Side-chain swaps in a minibinder for ribonuclease P protein

The target is the ribonuclease P protein component from Selenomonadaceae.

Target sequence: MNKLRYTLPRARMIKRRGDFQLVYHKGRSVPGRRMILYVLRDPRVAGKVGFAAGKKLGCAAVRSRTKRLMREAYRLMQHDLRQDVGILLVGRAGLAACKMQDAADELRNLARRAKILAAGRTARAEEQL

Starting binder: EDFWERQEELLIELLDILDKIAEEKGVSEDEINEKSDKLVAFHQENPGLSKEFKVEFIKYLFQ

The two are predicted to dock like this:
């Protein structure tokens, strides 16, 4: 009966330029091959996520696909992450050519290195109903 | 101002350069991650140093 929600509502998105700047400035940066993970423990961004794909990645289609891959990777593992941090994912060259599973695997690896994987609860416990 | 956005853009360029050198030298994924962490730390500790100087730091990491 109870199922985890894997939607990513607009309210959980970082929208303000000032909030992006805050995460870039004060956030911990964990570099990956296809994306960079920024993490900041701050009430302004706690529980929110942002996605960025710079102009140098290529045309609009490449940038849009890069953001979509990061968004989908986050959507799949969002319940495994701490809720007291804000997260910013910044795409790197070549991500648009990857499979969604590759993006998800990298995000999980980065989250582990950043020590933002949630302790205690698992999806299995919630699925028992 | 957009200073921190420009620092992030520079970091991405530097990481791309690091990846190219790592590929040329055939180093392991663990070595790439270790050197990338060092580059990130150096970049963050030295805002305002030129891209050229930070590229020389990357080359030093592979010596």
């Amino acid at each position: 009966m109870n199922k985890l929600r894997y939607t990513l509502p607009r309210a959980r998105m970082i929208k303000r330029r000032g909030d992006f700047q805050l995460v870039y400035h004060k956030g911990r940066s964990v570099p990956g091959r296809r994306m960079i993970l920024y993490v900041l423990r701050d009430p302004r961004v706690a529980g929110k996520v942002g996605f960025a794909a710079g102009k140098k990645l290529g045309c609009a289609a490449v940038r849009s696909r890069t953001k979509r891959l990061m968004r989908e990777a986050y959507r799949l593992m969002q319940h495994d992450l701490r809720q007291d941090v804000g997260i910013l994912l910044v795409g790197r060259a070549g991500l648009a050519a990857c499979k969604m599973q590759d993006a998800a695997d990298e995000l999980r690896n980065l989250a582990r290195r950043a020590k933002i994987l949630a302790a205690g609860r698992t999806a299995r416990a919630e699925e028992q109903l | 101002e957009d200073f921190w956005e420009r620092q992030e853009e520079l970091l991405i360029e530097l990481l791309d350069i690091l990846d190219k050198i790592a590929e040329e030298k055939g180093v392991s994924e663990d070595e790439i991650n270790e050197k990338s962490d060092k580059l990130v730390a150096f970049h963050q500790e030295n805002p305002g140093l030129s891209k050229e100087f930070k590229v020389e730091f990357i080359k030093y990491l592979f010596q």

Every structure and outcome here is a computed prediction, and none has been tested in the lab.

Carrying S36T, the binder is predicted to attach far less firmly than the starting design, our first parent. Ser36, in the binder's second helix, rests against target Pro31. Threonine adds just a methyl group, yet the mutant has no reliable placement on the target. The spot may be too cramped for a branched side chain.

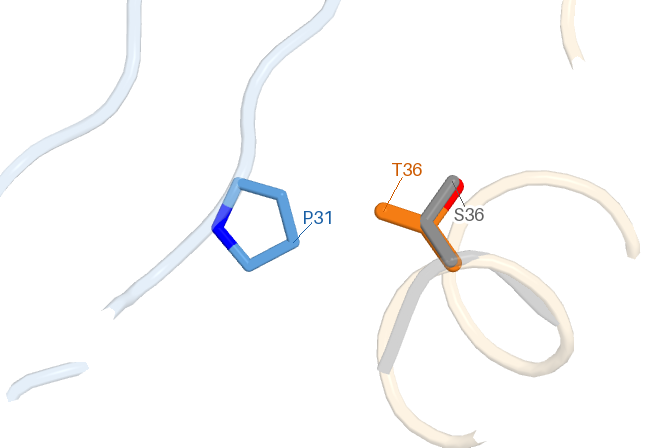
S36T beside target Pro31, overlaid on the parent's pose, with the old side chain gray, the new one orange and target residues blue. The close-ups each come from a single predicted structure, whose polar contacts are dashed; the text goes by what most predictions agree on, which may be fewer bonds.

The W4S and E5Q mutant is predicted to bind less strongly. In the parent's first helix, Trp4 leans on target His25, while Glu5 touches target Tyr24 and forms a salt bridge with Arg17. Losing either the large ring or the negative charge could hurt, but the mutant's contacts are too uncertain to tell.

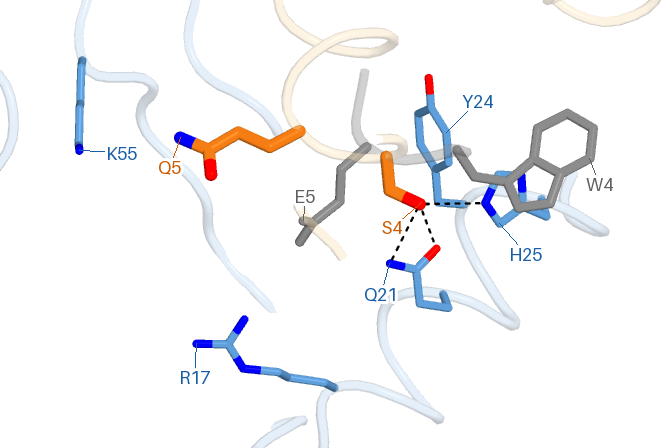
W4S and E5Q with target Arg17, Gln21, Tyr24 and His25.

E5F, E8L, L15V and D19N: a far worse predicted binder. These swaps strip the first helix of three acids that bond to target Arg17, Tyr38 and Arg92, and shorten the leucine lying against target Pro31, Ile36 and Arg92. No convincing pose emerges, and the blame cannot be pinned on one swap.

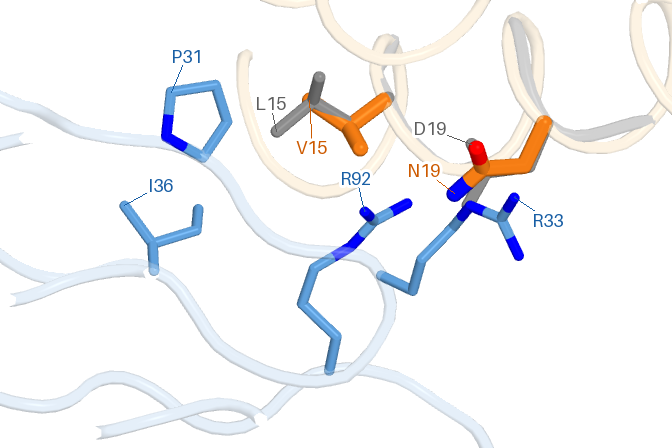
L15V and D19N overlaid on the parent's pose, with target Pro31, Arg33, Ile36 and Arg92.

When E5D, L15K, D19A and E29D are introduced, the modelled complex is about as tight as before, but the binder sits differently. Its Lys15 lies against target Tyr24 and Tyr38, away from the leucine's old patch, and Ala19 meets target Pro31 where aspartate paired with Arg92. Binder Asp5 keeps the bridge to target Arg17, and Asp29 in the second helix gains one to target Arg113. The new contacts seem to offset the losses, and the parent stays.

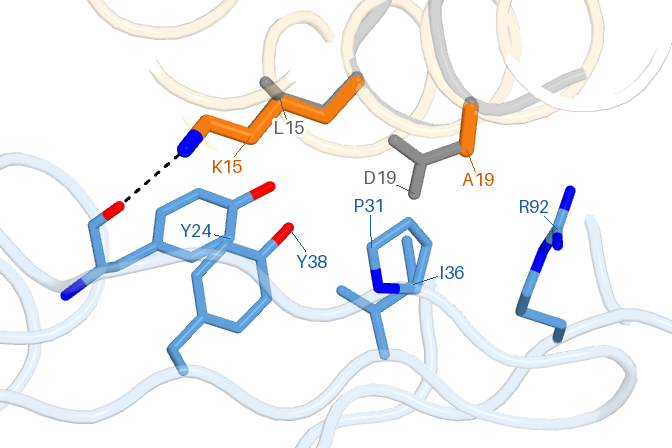
L15K and D19A with the parent overlaid on the new pose, alongside target Tyr24, Pro31, Tyr38 and Arg92.

With D19E, the binder is expected to attach more firmly. Asp19 in the first helix pairs only with target Arg92, whereas glutamate, one carbon longer, also lies against target Arg33 and forms a salt bridge with it. That reach apparently outweighs the loss of hydrogen bonds from binder Glu8 to target Tyr38 and from the binder's Leu15 backbone to target Arg92. This mutant becomes the parent.

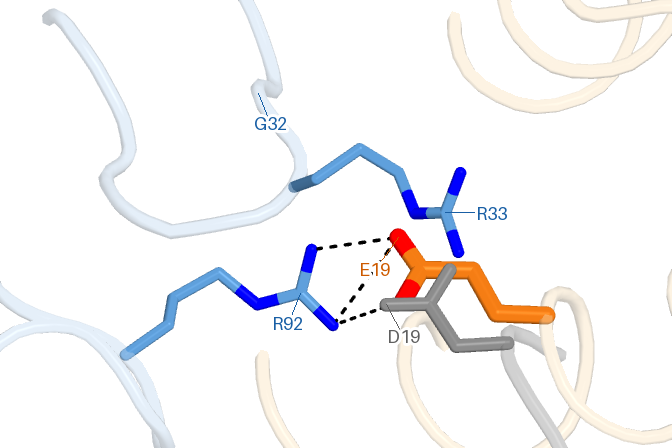
D19E with target Gly32, Arg33 and Arg92.

The E8R mutant is expected to bind far less strongly. Glu8, on the first helix, nestles among target Tyr24, Tyr38 and Val90. A longer, oppositely charged side chain may be hard to fit there in this parent, though without a trustworthy pose the cause stays open.

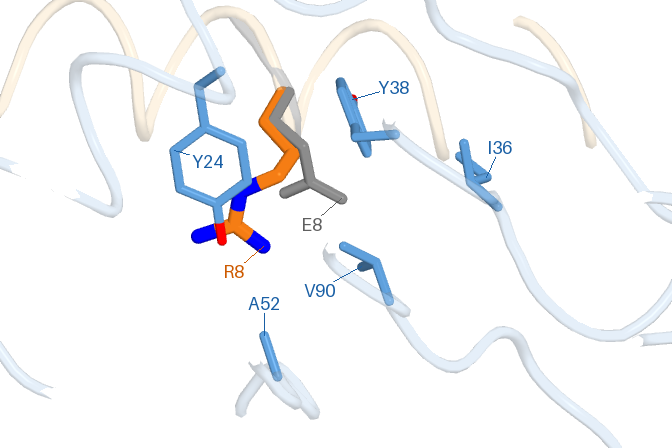
E8R overlaid on the parent's pose, with target Tyr24, Tyr38 and Val90.

E13R: a much worse binder, by prediction. Glu13 in the first helix forms a salt bridge with target Lys56. Arginine would turn that attraction into repulsion, a plausible reason why the mutant finds no clear position.

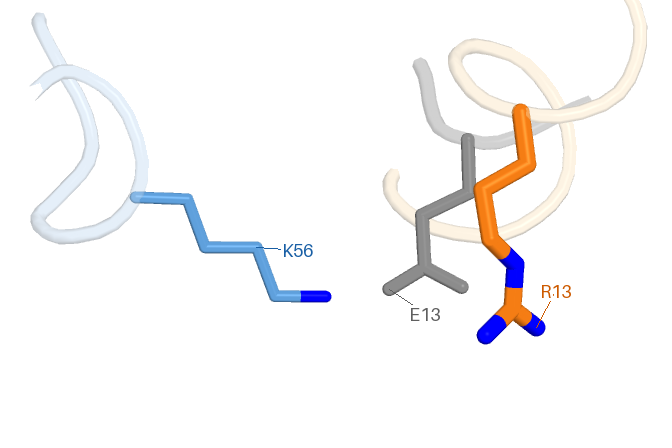
E13R with target Lys56.

When W4H and E8S go into the first helix, the computed complex is weaker. Binder His4 touches target Tyr24 and His25 but lacks the backbone hydrogen bond that Trp4 makes to target Gln21. Binder Ser8 keeps contact with Tyr24 and hydrogen-bonds to target Tyr38, yet no longer presses against that ring or target Val90. The smaller side chains may cover too little surface, even with binder Ile12 now reaching target Arg92.

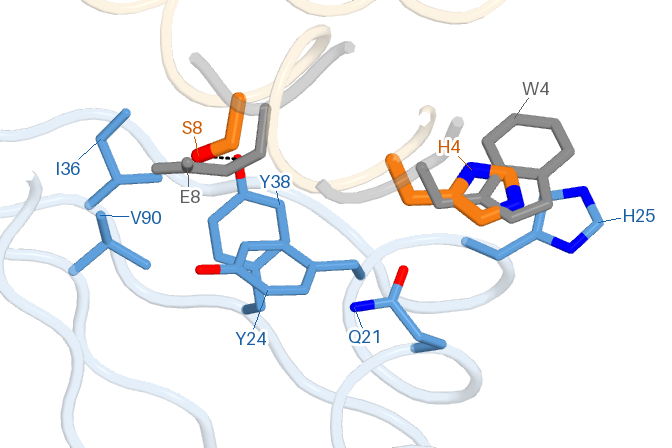
W4H and E8S with target Gln21, Tyr24, His25, Tyr38 and Val90.

Carrying D2P, E13R, L15F and D37T, the binder is predicted to hold on far less firmly. In the parent, Asp2 in the opening loop hydrogen-bonds to target Gln21, Asp37 in the second helix pairs with target Arg113, and Leu15 fits against target Pro31 and Ile36. The mutant's pose is unresolved. E13R is damaging alone, so we learn little about the other three swaps.

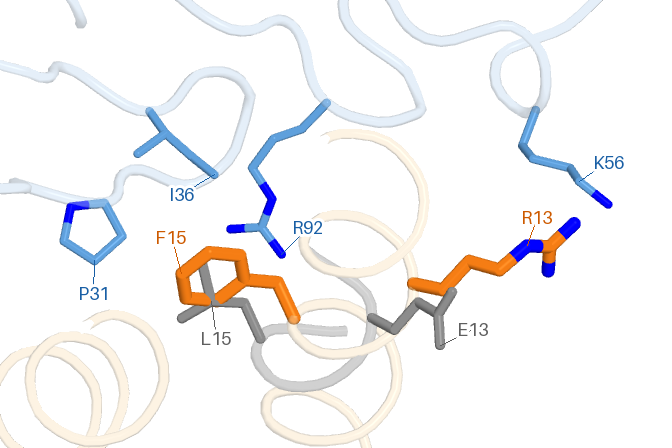
L15F and E13R with target Pro31, Ile36, Lys56 and Arg92.

The Q44T mutant is predicted to bind less strongly. Gln44, on the second helix, hydrogen-bonds to the backbone of target Gly27. Threonine makes no lasting contact with the target, presumably because it is too short, and binder Val40 also loses touch with target Ser29.

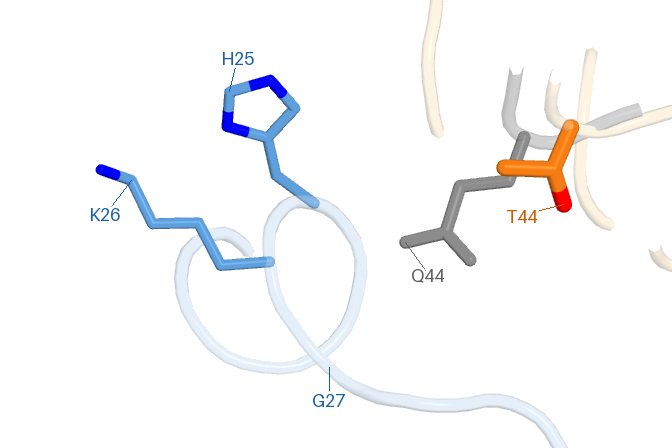
Q44T with target His25, Lys26 and Gly27.

E19Q and Q44M: a worse predicted binder. Neutral Gln19 lets go of target Arg33 and Arg92, while Met44 trades the bond to target Gly27 for contact with Tyr24 and Tyr38. Binder Trp4 gains packing against target Gln21 and binder Glu8 regains its bond to Tyr38, but binder Val40 slips off target Ser29. The lost salt bridges are a reasonable suspect, although neither swap is tested alone.

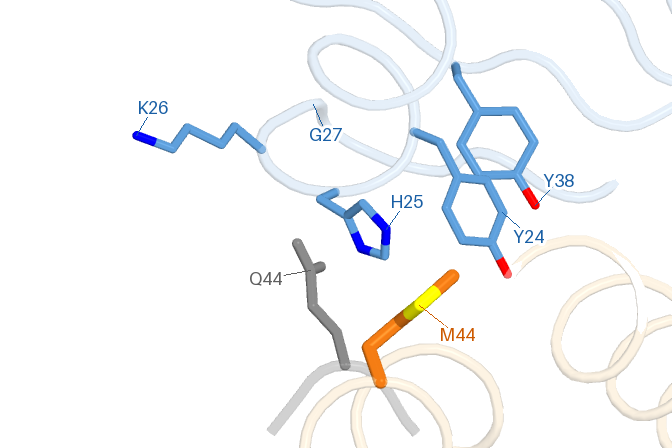
Q44M with target Tyr24, Gly27 and Tyr38.

With L15D and D16Y in the first helix, the modelled complex is far weaker. The first swap puts a charge where leucine covers the target's nonpolar Pro31 and Ile36, and the second removes a salt bridge to target Arg92. Either could be costly, and no dependable pose is available to separate them.

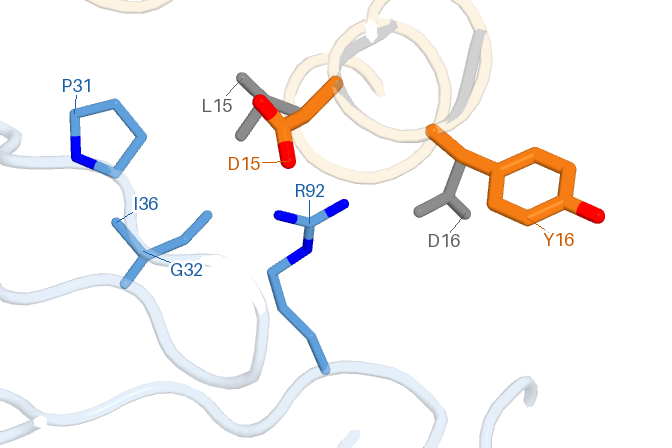
L15D and D16Y overlaid on the parent's pose, with target Pro31, Ile36 and Arg92.

Carrying D2K, the binder is expected to attach far less firmly. Asp2 in the opening loop touches and hydrogen-bonds to target Gln21. Lysine might be repelled by nearby target Arg17, but where this mutant sits is unclear.

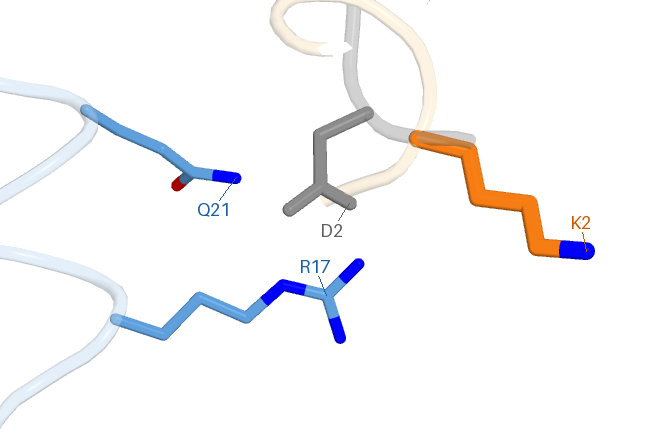
D2K with target Arg17 and Gln21.

The E8M and D37E mutant is predicted to bind far more strongly. Binder Met8 meets the same target residues as glutamate did, Tyr24, Tyr38 and Val90, and its flexible, uncharged side chain may suit that largely nonpolar patch better. On the second helix, Glu37 keeps the salt bridge to target Arg113 and adds contact with target Pro31. Either swap or both could supply the gain, and both pass into the new parent.

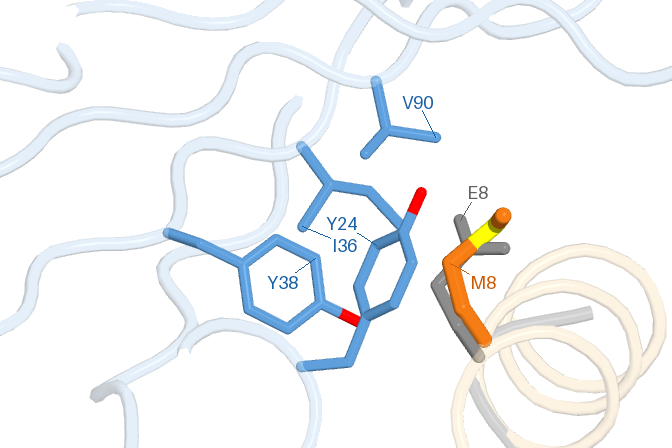
E8M with target Tyr24, Ile36, Tyr38 and Val90.

E5W, E13Q, V40K and Q44I: a far worse binder in the prediction. The swaps put a bulky ring where binder Glu5 touches target Tyr24, remove the charge that pairs with target Lys56, and place lysine where binder Val40 meets target Ser29 and Pro31. Isoleucine's side chain also cannot replace Gln44's hydrogen bonds to the target backbone at His25 and Gly27. With no credible pose, all four remain suspects.

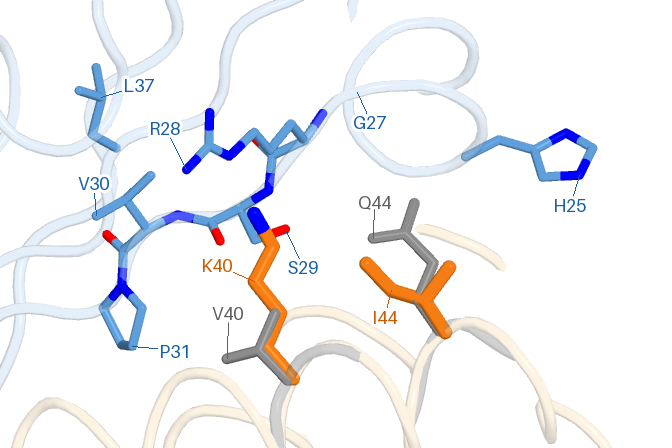
V40K and Q44I overlaid on the parent's pose, with target His25, Gly27, Ser29 and Pro31.

When D2S, M8R, N33R and F53E are introduced, the predicted complex is tighter, and this mutant becomes the parent. Binder Ser2 hydrogen-bonds to target Gln21, which Asp2 only grazes in the previous parent. Binder Glu5 gains a bond to Gln21 too, while Trp4 loses its own. Binder Arg8 gives up methionine's contact with target Tyr38, but stays against Tyr24 and Val90 and adds a hydrogen bond to Tyr24.

On the second helix, the binder's new Arg33 presses against target Arg113 despite their like charges, where asparagine made only glancing contact. Position 53, in the third helix, has no persistent target contact before or after. No single swap can take the credit. Arginine at position 8 fared badly as E8R, so its effect seems to depend on the rest of the binder.

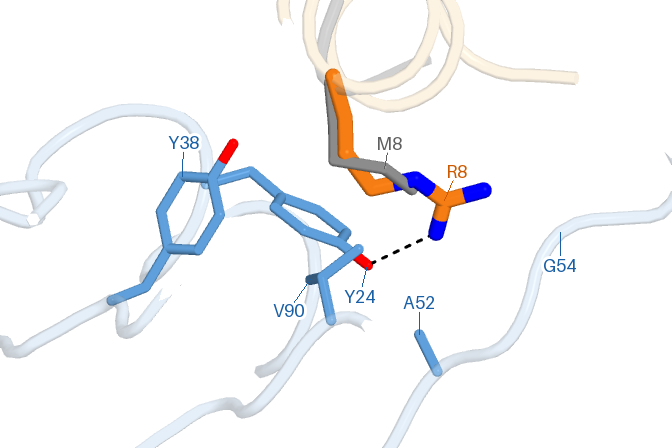
M8R with target Tyr24, Tyr38 and Val90.

Carrying R33V, the binder is predicted to attach with about equal firmness. Valine removes the like charge beside target Arg113, but also gives up most of the contact with it. The two effects may cancel, and the parent is kept.

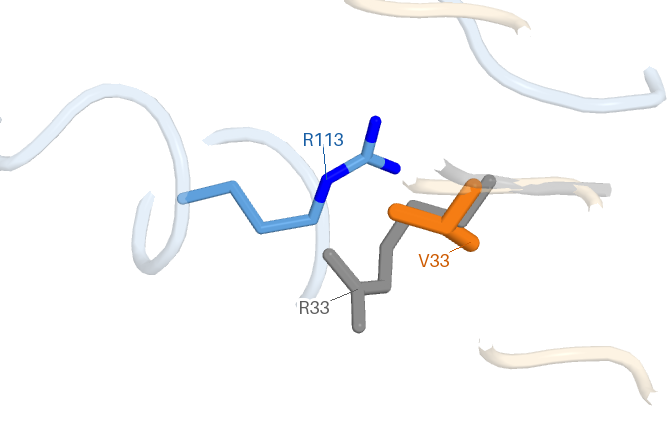
The binder's R33V swap with target Arg113.

The best design overall is therefore the parent carrying D2S, E8R, D19E, N33R, D37E and F53E relative to the start. It is predicted to bind far better than the starting design, and its interface is modelled with confidence.

Final binder: ESFWERQRELLIELLDILEKIAEEKGVSEDEIREKSEKLVAFHQENPGLSKEEKVEFIKYLFQ

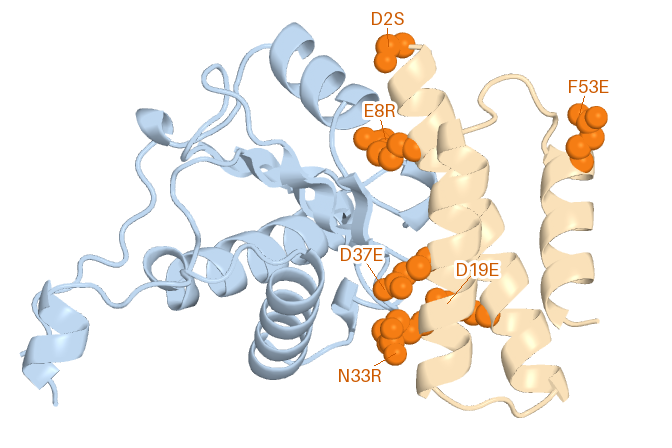
The whole final complex, with the target pale blue, the binder pale orange and side chains that differ from the start as orange spheres.

Against this target, the predictions favor acids placed to meet its basic side chains. Binder Glu13 pairs with target Lys56, Asp16 with target Arg92, Glu23 and Glu29 with target Arg33, and Glu37 with target Arg113. At binder position 19, glutamate does better than aspartate, apparently because it spans target Arg33 and Arg92.

They also favor a close fit around target Pro31 and Ile36, supplied by binder Leu11, Leu15, Val40 and a small Ser36. At target Tyr24 and Val90, binder position 8 does well with a long side chain, either methionine or, alongside suitable swaps, arginine. Nearby, the better designs keep Trp4 against target His25, a small hydrogen-bonding residue at position 2 near target Gln21, and glutamine at 44. Binder position 33 accepts arginine or valine about equally.

The clearest things to avoid are lysine at binder position 2, arginine at 13, and threonine at 36 or 44. Replacing Leu15 or removing the charge at 16 or 19 also looks risky, though that evidence comes only from combined swaps, and one such mutant holds its predicted binding in a different pose.